The surface that the binder covered on its target, holo-[acyl-carrier-protein] synthase from Chlamydiota, was built mostly from helices, with some strand and loop alongside. It mixed arginines, lysines and histidines with several hydrophobic side chains. The binder was a nanobody of 122 residues. Every structure and binding effect described here is a prediction, however plausible, and none was measured.

Target sequence: MEIIHIGTDIIEIQRIRKAIEKHGKHILNRLFTIKEQEYCLKKAHPFASFAARFAGKEAVAKALGTGIGKIVKWKDIEILKTSSQPEVFLAPHIPASTGINKVILSISHSQNYATATAIALA

Starting nanobody: QVQLVETGGGLVQAGGSLRLSCAASGNISSKYDLGWYRQAPGKQRELVAAISSDGEPSYADSVQGRFTISRDNAKNAVYLQMNSLTPEDTAVYFCNAERLSGLSGRNYPEYWGQGTQVTVSS

Predicted starting complex, target first:
């Protein structure tokens, strides 16, 4: 298995907090799947958890070589914690258009920032 | 730099209709989400309707079925058709444009219009 590309992103947690507080459920439904919303809302620090997934999706899209746009949309990337590490699930059209069906992800956050690094593998 | 200008507000009788238009003076790419917000005296600004960069509309519960949002990317414009108006729809209506991928960027591109008054008389 070969490393194809790497992507990284960092976000101020307060930017996510302010956007969610201003726009409510509209922004959550625009950026996150229902499963992601349910998971994040259960966390002690929901805004940090949302920010981490935002940064994760940006990092994944960069690792795919597309960024978020016409080919890869926000909810085409689902980030769930099904084990000790976050897992990336891609909508089926992404492997078809990019040749990449596996992306691994690492996420970290502090009080004020969330960051993510994604590696695309083929 | 983008400037947003709302038109189409005014005084209308309950049960009547208005069509709001918002024109951008700059280039609003297909990557921007567009929306209409309103603020009645003494209340917080609230989302009325939004249309994603993908063209997917969403509506506040209070206007669902009565209002229709649309966008014309060629004209850099967003529209709000408001039918079956009630006095509770009285507010200043604001046009909004934002690019969600900018939340993790150096600058968050978010633009607001000056607002247009809608007054619904009984």
């Amino acid at each position: 298995m070969e490393i194809i590309h790497i992507g990284t992103d960092i976000i101020e947690i307060q930017r996510i907090r302010k956007a969610i507080e201003k726009h409510g459920k509209h922004i959550l439904n625009r950026l996150f799947t229902i499963k992601e919303q349910e998971y994040c809302l259960k966390k002690a620090h929901p805004f940090a958890s949302f920010a981490a997934r935002f940064a994760g999706k940006e990092a994944v899209a960069k690792a795919l070589g597309t960024g978020i746009g016409k080919i890869v949309k926000w909810k085409d990337i689902e980030i769930l914690k099904t084990s000790s590490q976050p897992e990336v699930f891609l909508a089926p059209h992404i492997p078809a258009s990019t040749g990449i069906n596996k992306v691994i992800l690492s996420i970290s956050h502090s009080q004020n920032y969330a960051t993510a690094t994604a590696i695309a593998l083929a | 730099q983008v400037q947003l200008v709302e038109t189409g507000g005014g005084l209308v009788q309950a049960g009547g209709s208005l069509r709001l238009s918002c024109a951008a003076s700059g280039n609003i790419s297909s990557k921007y989400d567009l929306g209409w917000y309103r603020q009645a005296p003494g209340k917080q600004r609230e989302l009325v309707a939004a249309i994603s960069s993908d063209g997917e509309p969403s509506y506040a519960d209070s206007v669902q079925g009565r209002f229709t949002i649309s966008r014309d990317n060629a004209k850099n414009a967003v529209y709000l058709q408001m039918n079956s108006l009630t006095p509770e729809d009285t507010a200043v209506y604001f046009c909004n444009a934002e690019r969600l991928s900018g939340l993790s960027g150096r600058n968050y591109p978010e633009y607001w219009g000056q607002g247009t008054q809608v007054t619904v008389s009984s």

Residues are numbered sequentially along each chain, without an antibody numbering scheme. In the starting model, the nanobody's CDR1 and CDR2 loops met the target's His26, Arg30 and Lys73, while CDR3 stretched across the helices to the target's Asp9 and Ile11. Each mutant was compared with the reference, meaning the best design up to that point, which at first was the starting nanobody.

## Mutant 1: positions 58 and 106

Serine 58 to aspartate in CDR2, combined with arginine 106 to proline in CDR3, came out far behind in the prediction. In the reference, Ser58 hydrogen-bonded to the target's His26, and the backbone of Arg106 bonded to the target's Arg15. The mutant could not be placed on the target with confidence, so there were no new contacts to compare, and neither substitution could be blamed individually.

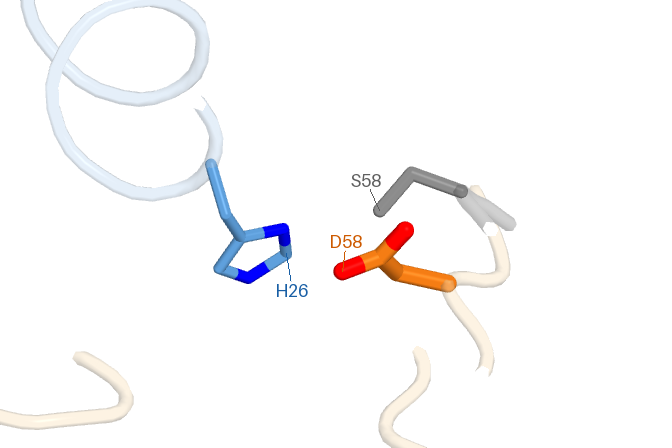
Serine 58 to aspartate beside the target's His26, with the old side chain in gray, the new one in orange and target residues in blue. The close-ups each come from a single predicted structure, whose polar contacts are dashed; the text goes by what most predictions agree on, which may be fewer bonds.

## Mutant 2: position 101

The predicted effect of serine 101 to glycine was strongly negative. This CDR3 serine had only grazed the target's Phe54, Glu58 and Trp74, yet the mutant had no reliable binding pose. Such faint contacts did not explain the result. Glycine allows more backbone freedom, and it may have loosened a loop shape on which neighboring residues depended.

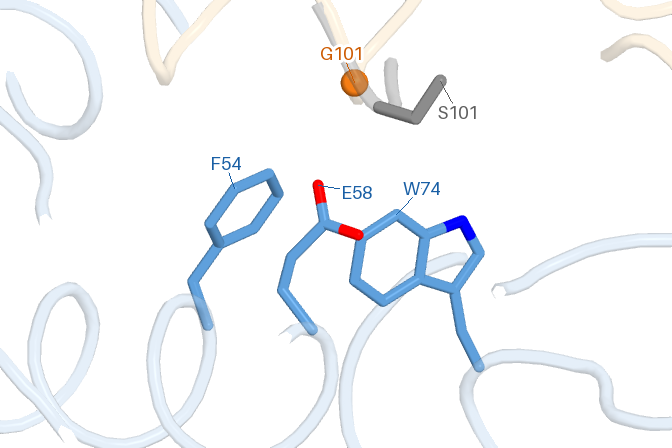
Serine 101 to glycine, with the target's Phe54, Glu58 and Trp74.

## Mutant 3: positions 30 and 54

Serine 30 to proline with aspartate 54 to lysine also fell far behind in the prediction. Ser30, in CDR1, had made no lasting contact, whereas Asp54, in CDR2, had formed a salt bridge with the target's Lys73. The mutant's placement was uncertain. Turning an acid into a base beside a lysine could have replaced attraction with repulsion, but the proline might equally have distorted CDR1.

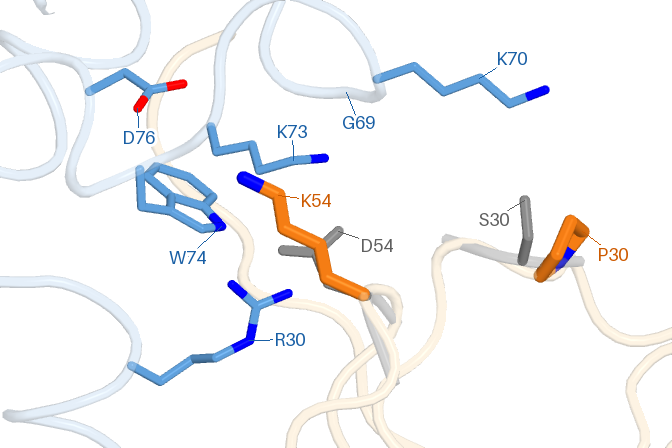
Aspartate 54 to lysine and serine 30 to proline, with the mutant laid onto the earlier pose and the target's Arg30, Lys73 and Trp74 among the residues drawn.

## Mutant 4: positions 54 and 98

For aspartate 54 to glutamate together with glutamate 98 to isoleucine, the predicted effect was strongly positive. Asp54 had paired only with the target's Lys73, while Glu54, one carbon longer, formed salt bridges with both Lys73 and Arg30. In CDR3, Glu98 had hydrogen-bonded to and rested against the target's His23, which Ile98 hardly reached. Elsewhere, the binder's Asp33 gained a hydrogen bond to the target's His26. The binder's Leu47 lost its packing against that histidine, and Leu103 lost its packing against the target's Arg15 and Ala19.

The longer acid may have suited the two basic residues better, and removing Glu98 may have avoided the cost of partly burying a charge. Their shares of the gain could not be separated. Both substitutions were carried forward in the new reference.

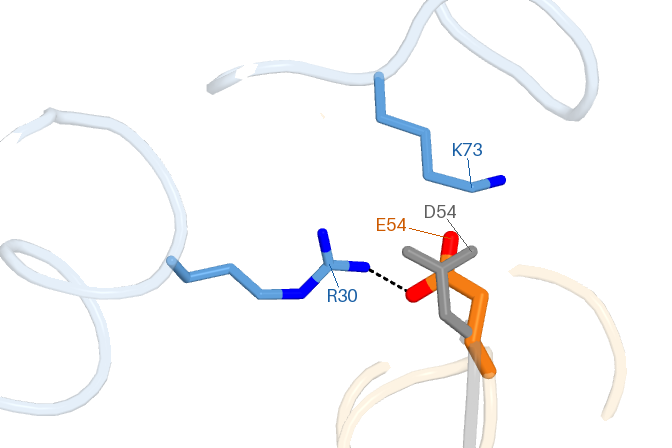
Aspartate 54 to glutamate, with the target's Arg30 and Lys73.

## Mutant 5: position 106

Arginine 106 to proline, now alone, had an essentially neutral predicted effect. Pro106 kept the backbone hydrogen bond to the target's Arg15, although a salt bridge between the binder's Asp61 and the target's Lys25 disappeared. Proline lacks a backbone NH but retains the carbonyl oxygen that can accept a bond from arginine, which probably explained the tolerance. The reference stayed as it was.

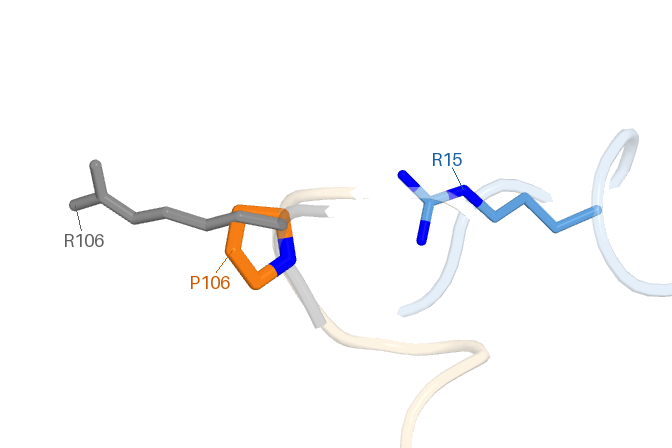
Arginine 106 to proline, with the target's Arg15.

## Mutant 6: positions 107 and 110

Two CDR3 substitutions, asparagine 107 to isoleucine and glutamate 110 to aspartate, came out behind in the prediction. Ile107 packed against the target's Arg15, which Asn107 had only brushed. Asp110 preserved the salt bridge to the target's Lys22 but lacked the hydrogen bond that Glu110 had made to the target's His23.

The binder's Leu47 regained contact with the target's His26, but Asp33 lost its bond to it, and the binder's Glu54 and Asp61 lost their salt bridges to Lys73 and Lys25. The shorter acid may have been unable to serve two partners, though the isoleucine could also have contributed.

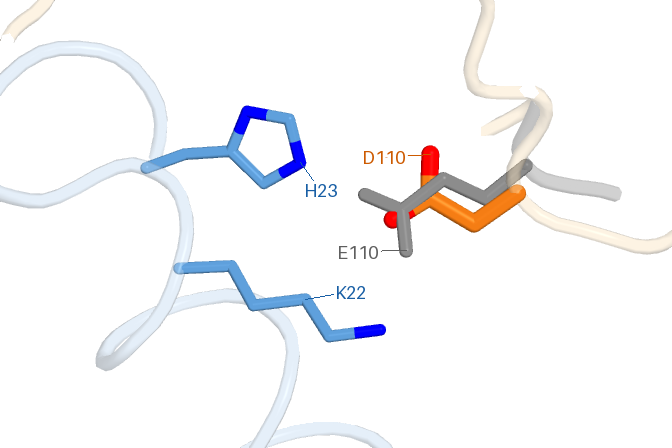
Glutamate 110 to aspartate, with the target's Lys22 and His23.

## Mutant 7: position 58

On its own, serine 58 to aspartate came out ahead in the prediction. Ser58 had only faint contact with the target's His26 in this reference, whereas Asp58 hydrogen-bonded to it and packed against it, and the binder's Leu47 settled against the same ring. In exchange, the binder lost the bond from Asp33 to His26, the packing of Ser52 against Arg30 and the salt bridge from Glu54 to Lys73.

A carboxylate is a good hydrogen-bond acceptor for histidine and plausibly suited this basic surface. Asp58 was carried forward in the new reference. Both substitutions of mutant 1 had now been tolerated separately, so the earlier result probably arose from their combination or from the different residues then at 54 and 98.

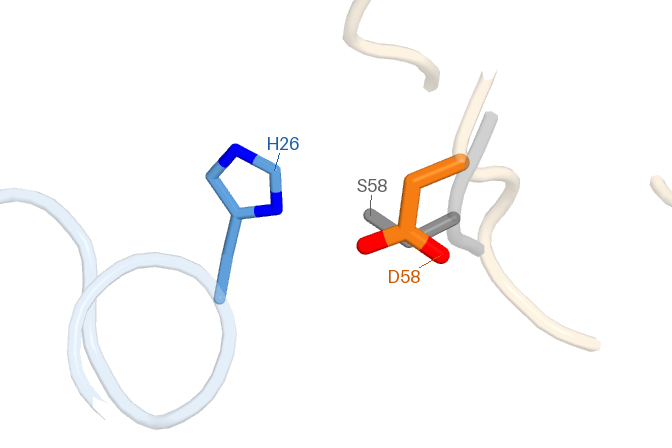
Serine 58 to aspartate, with the target's His26.

## Mutant 8: position 96

Asparagine 96 to arginine, at the base of CDR3, had a negative predicted effect. Asn96 had scarcely met the target's His23, while Arg96 both hydrogen-bonded to it and lay against it. The added contacts therefore did not account for the outcome. A bulky positive side chain may have been costly to accommodate near a basic surface.

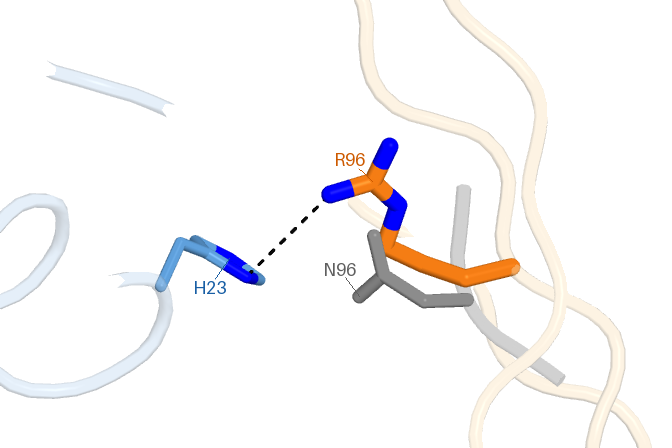
Asparagine 96 to arginine, with the target's His23.

## Mutant 9: position 58

With aspartate 58 to glutamate, the prediction was about level with the reference. The binder's Glu58 kept the hydrogen bond to the target's His26 but no longer packed against it. Exact length and packing thus seemed to matter little when the carboxylate remained. Asp58 was retained.

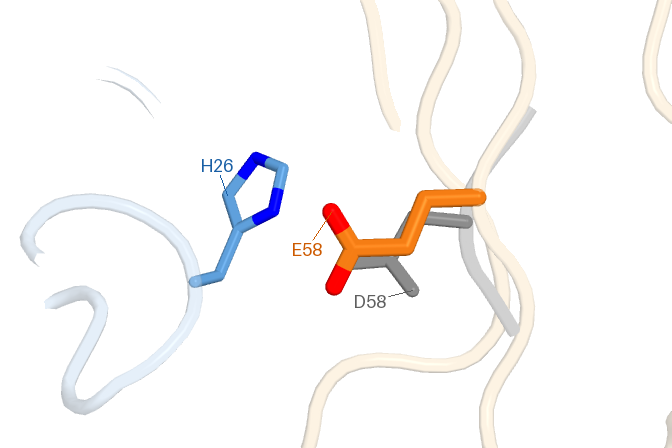
Aspartate 58 to glutamate, with the target's His26.

## Mutant 10: position 58

The predicted effect was negative for aspartate 58 to asparagine. Asn58 still hydrogen-bonded to the target's His26, but neither it nor the binder's Leu47 packed against the ring. The binder's Asp33 regained its bond to His26, and Ser52 its packing against the target's Arg30.

Asparagine is nearly the same shape as aspartate but carries no charge. Since both acids fared better than the amide, and aspartate better than serine, negative charge was the likeliest advantage at this position.

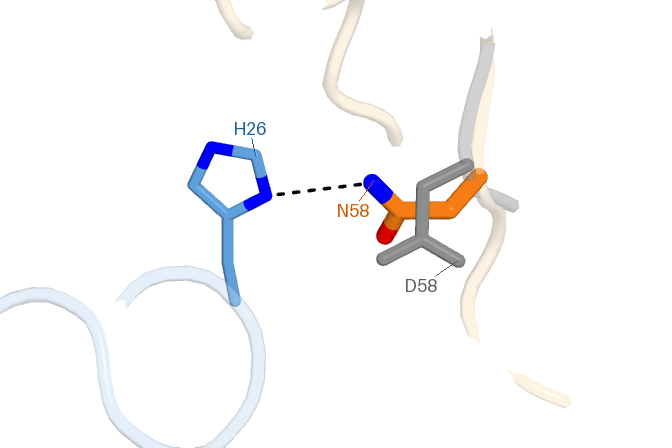
Aspartate 58 to asparagine, with the target's His26.

## Mutant 11: position 106

Arginine 106 to lysine made no appreciable difference in the prediction, and the reference was kept. Lys106 made the same backbone hydrogen bond to the target's Arg15 that arginine and proline had made, again suggesting that the main chain did the work here.

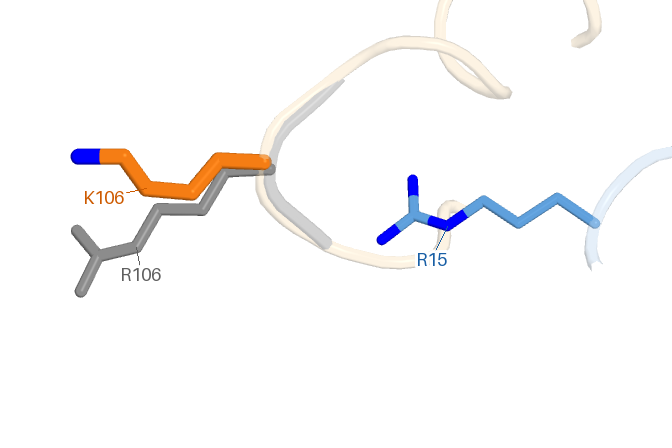
Arginine 106 to lysine, with the target's Arg15.

## Mutant 12: position 105

Glycine 105 to tryptophan left the mutant far behind in the prediction. The backbone of Gly105, in CDR3, had hydrogen-bonded to the target's Arg15, whereas Trp105 only skimmed Arg15 and Ile11. The binder's Leu103 also lost its backbone bond to Arg15. Farther away, Glu54 lost its salt bridge to the target's Arg30, and Asp58 its packing against His26. Glycine's small size and unusual range of backbone angles probably let the loop curl around Arg15 in a way that tryptophan could not.

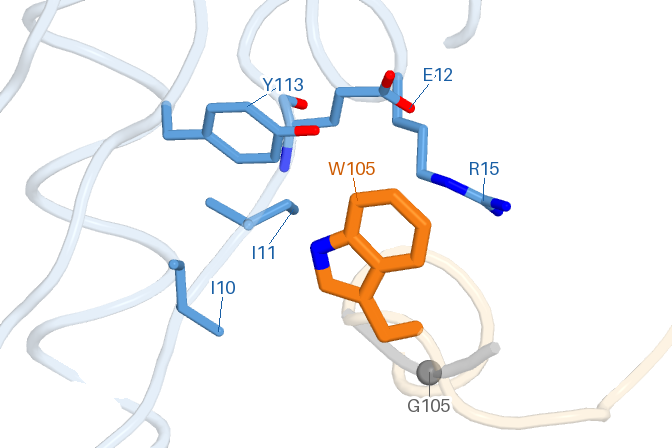
Glycine 105 to tryptophan, with target residues including Ile11 and Arg15.

## Mutant 13: positions 100 and 105

Pairing leucine 100 to tyrosine with glycine 105 to tryptophan gave a strongly negative predicted effect. Leu100, in CDR3, had nestled against the target's Ile27, Arg30, Leu31 and Trp74, and Tyr100 reached only the first two. Trp105 packed against the target's Ile11 but again lacked the backbone bond to Arg15. The binder's Ser104 and Tyr108 lost their packing against Ile11 and Arg15, respectively. Tyrosine may have fitted the hydrophobic patch poorly, but tryptophan alone had already caused a large predicted loss, so the tyrosine's own effect remained unknown.

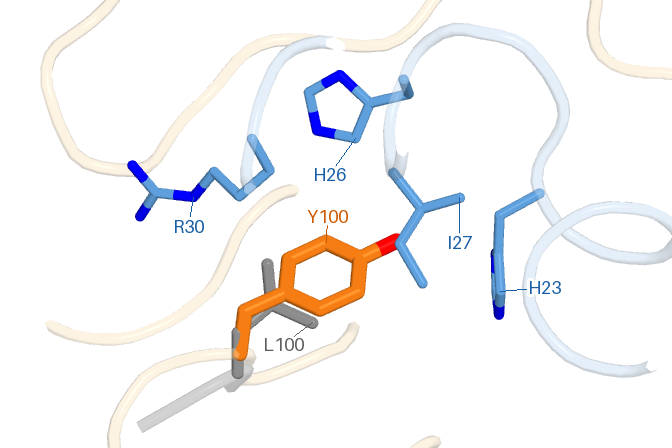
Leucine 100 to tyrosine, with the old binder laid onto the new pose and the target's His23, His26, Ile27 and Arg30 drawn.

## Mutant 14: position 96

The mutant carrying asparagine 96 to aspartate came out behind in the prediction. Like Asn96, Asp96 made only marginal contact with the target's His23, but the binder's framework residue Trp112 stopped packing against that histidine. Both charges had now fared worse than asparagine, suggesting that this position favored a neutral residue, perhaps to keep the base of CDR3 in shape.

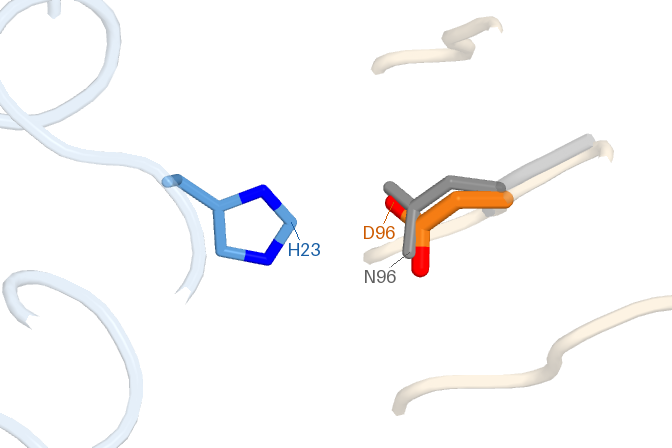
Asparagine 96 to aspartate, with the target's His23.

## Mutant 15: positions 98 and 100

Isoleucine 98 to valine plus leucine 100 to glutamate was strongly negative in its predicted effect. Val98, like Ile98, hardly met the target's His23. Glu100 packed against the target's Arg30 and formed a salt bridge with it, but gave up leucine's contacts with Ile27, Leu31 and Trp74.

The binder's Asp33 and Asp58 picked up contacts with the target's His26 and Asn29, respectively. However, the binder's Leu103 lost its bond to Arg15, and Ser104 let go of Asp9 and Ile11. A charge in the hydrophobic patch seemed the likelier cause, although the valine was never tested alone.

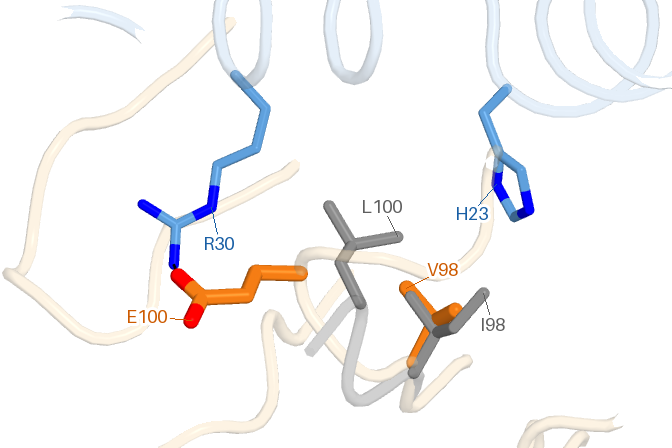
Leucine 100 to glutamate and isoleucine 98 to valine, with the old binder laid onto the new pose and the target's His23 and Arg30 drawn.

## Mutant 16: positions 33 and 100

Aspartate 33 to asparagine with leucine 100 to asparagine came out far behind in the prediction. Asp33, in CDR1, had formed a salt bridge with the target's Arg30, and Leu100 had covered the adjacent hydrophobic patch. No dependable pose emerged for the mutant. Losing either the charge or the nonpolar side chain could have been responsible.

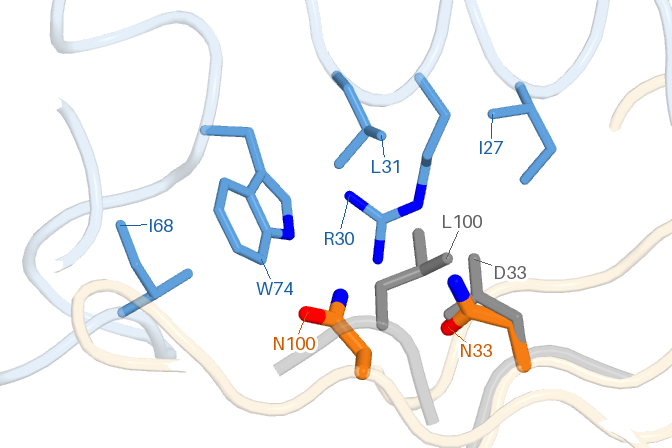
Leucine 100 to asparagine and aspartate 33 to asparagine, with the mutant laid onto the earlier pose and the target's Ile27, Arg30, Leu31 and Trp74 among the residues drawn.

## The design and its target

The best design overall was mutant 7, which carried aspartate 54 to glutamate, serine 58 to aspartate and glutamate 98 to isoleucine. It came out far ahead of the starting nanobody in the prediction, with a confidently modelled interface.

Final nanobody: QVQLVETGGGLVQAGGSLRLSCAASGNISSKYDLGWYRQAPGKQRELVAAISSEGEPDYADSVQGRFTISRDNAKNAVYLQMNSLTPEDTAVYFCNAIRLSGLSGRNYPEYWGQGTQVTVSS

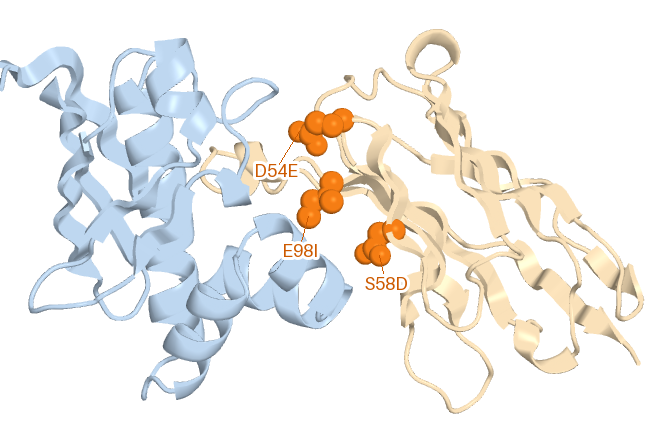
The whole final complex, with the target in pale blue, the binder in pale orange and the side chains that differ from the start as orange spheres.

The predictions favored acids facing the target's basic residues and histidines. On the binder, these were Asp33 and Glu54 at Arg30, aspartate or glutamate 58 at His26, and Glu110 between Lys22 and His23. The evidence was clearest at position 58, where single substitutions isolated the effect. The binder's Tyr37 and Trp112 lay against the target's His23, and Leu47 and Ala50 against His26, though none of these four was varied. Ile98 was favored only as part of a pair with Glu54.

In CDR3, the predictions favored leucine at 100 against the target's Ile27, Leu31 and Trp74, although it was only ever replaced alongside another residue. They also favored keeping Ser101 and Gly105, in a loop that offered three backbone hydrogen bonds to the target's Arg15 and brought Ser104 to the target's Asp9 and Ile11. Position 106 accepted arginine, lysine or proline. The changes to avoid, as predicted, were glycine at 101, bulk at 105, either charge at 96, loss of the acid at 58 and, less certainly, a base at 54 or a polar residue at 100.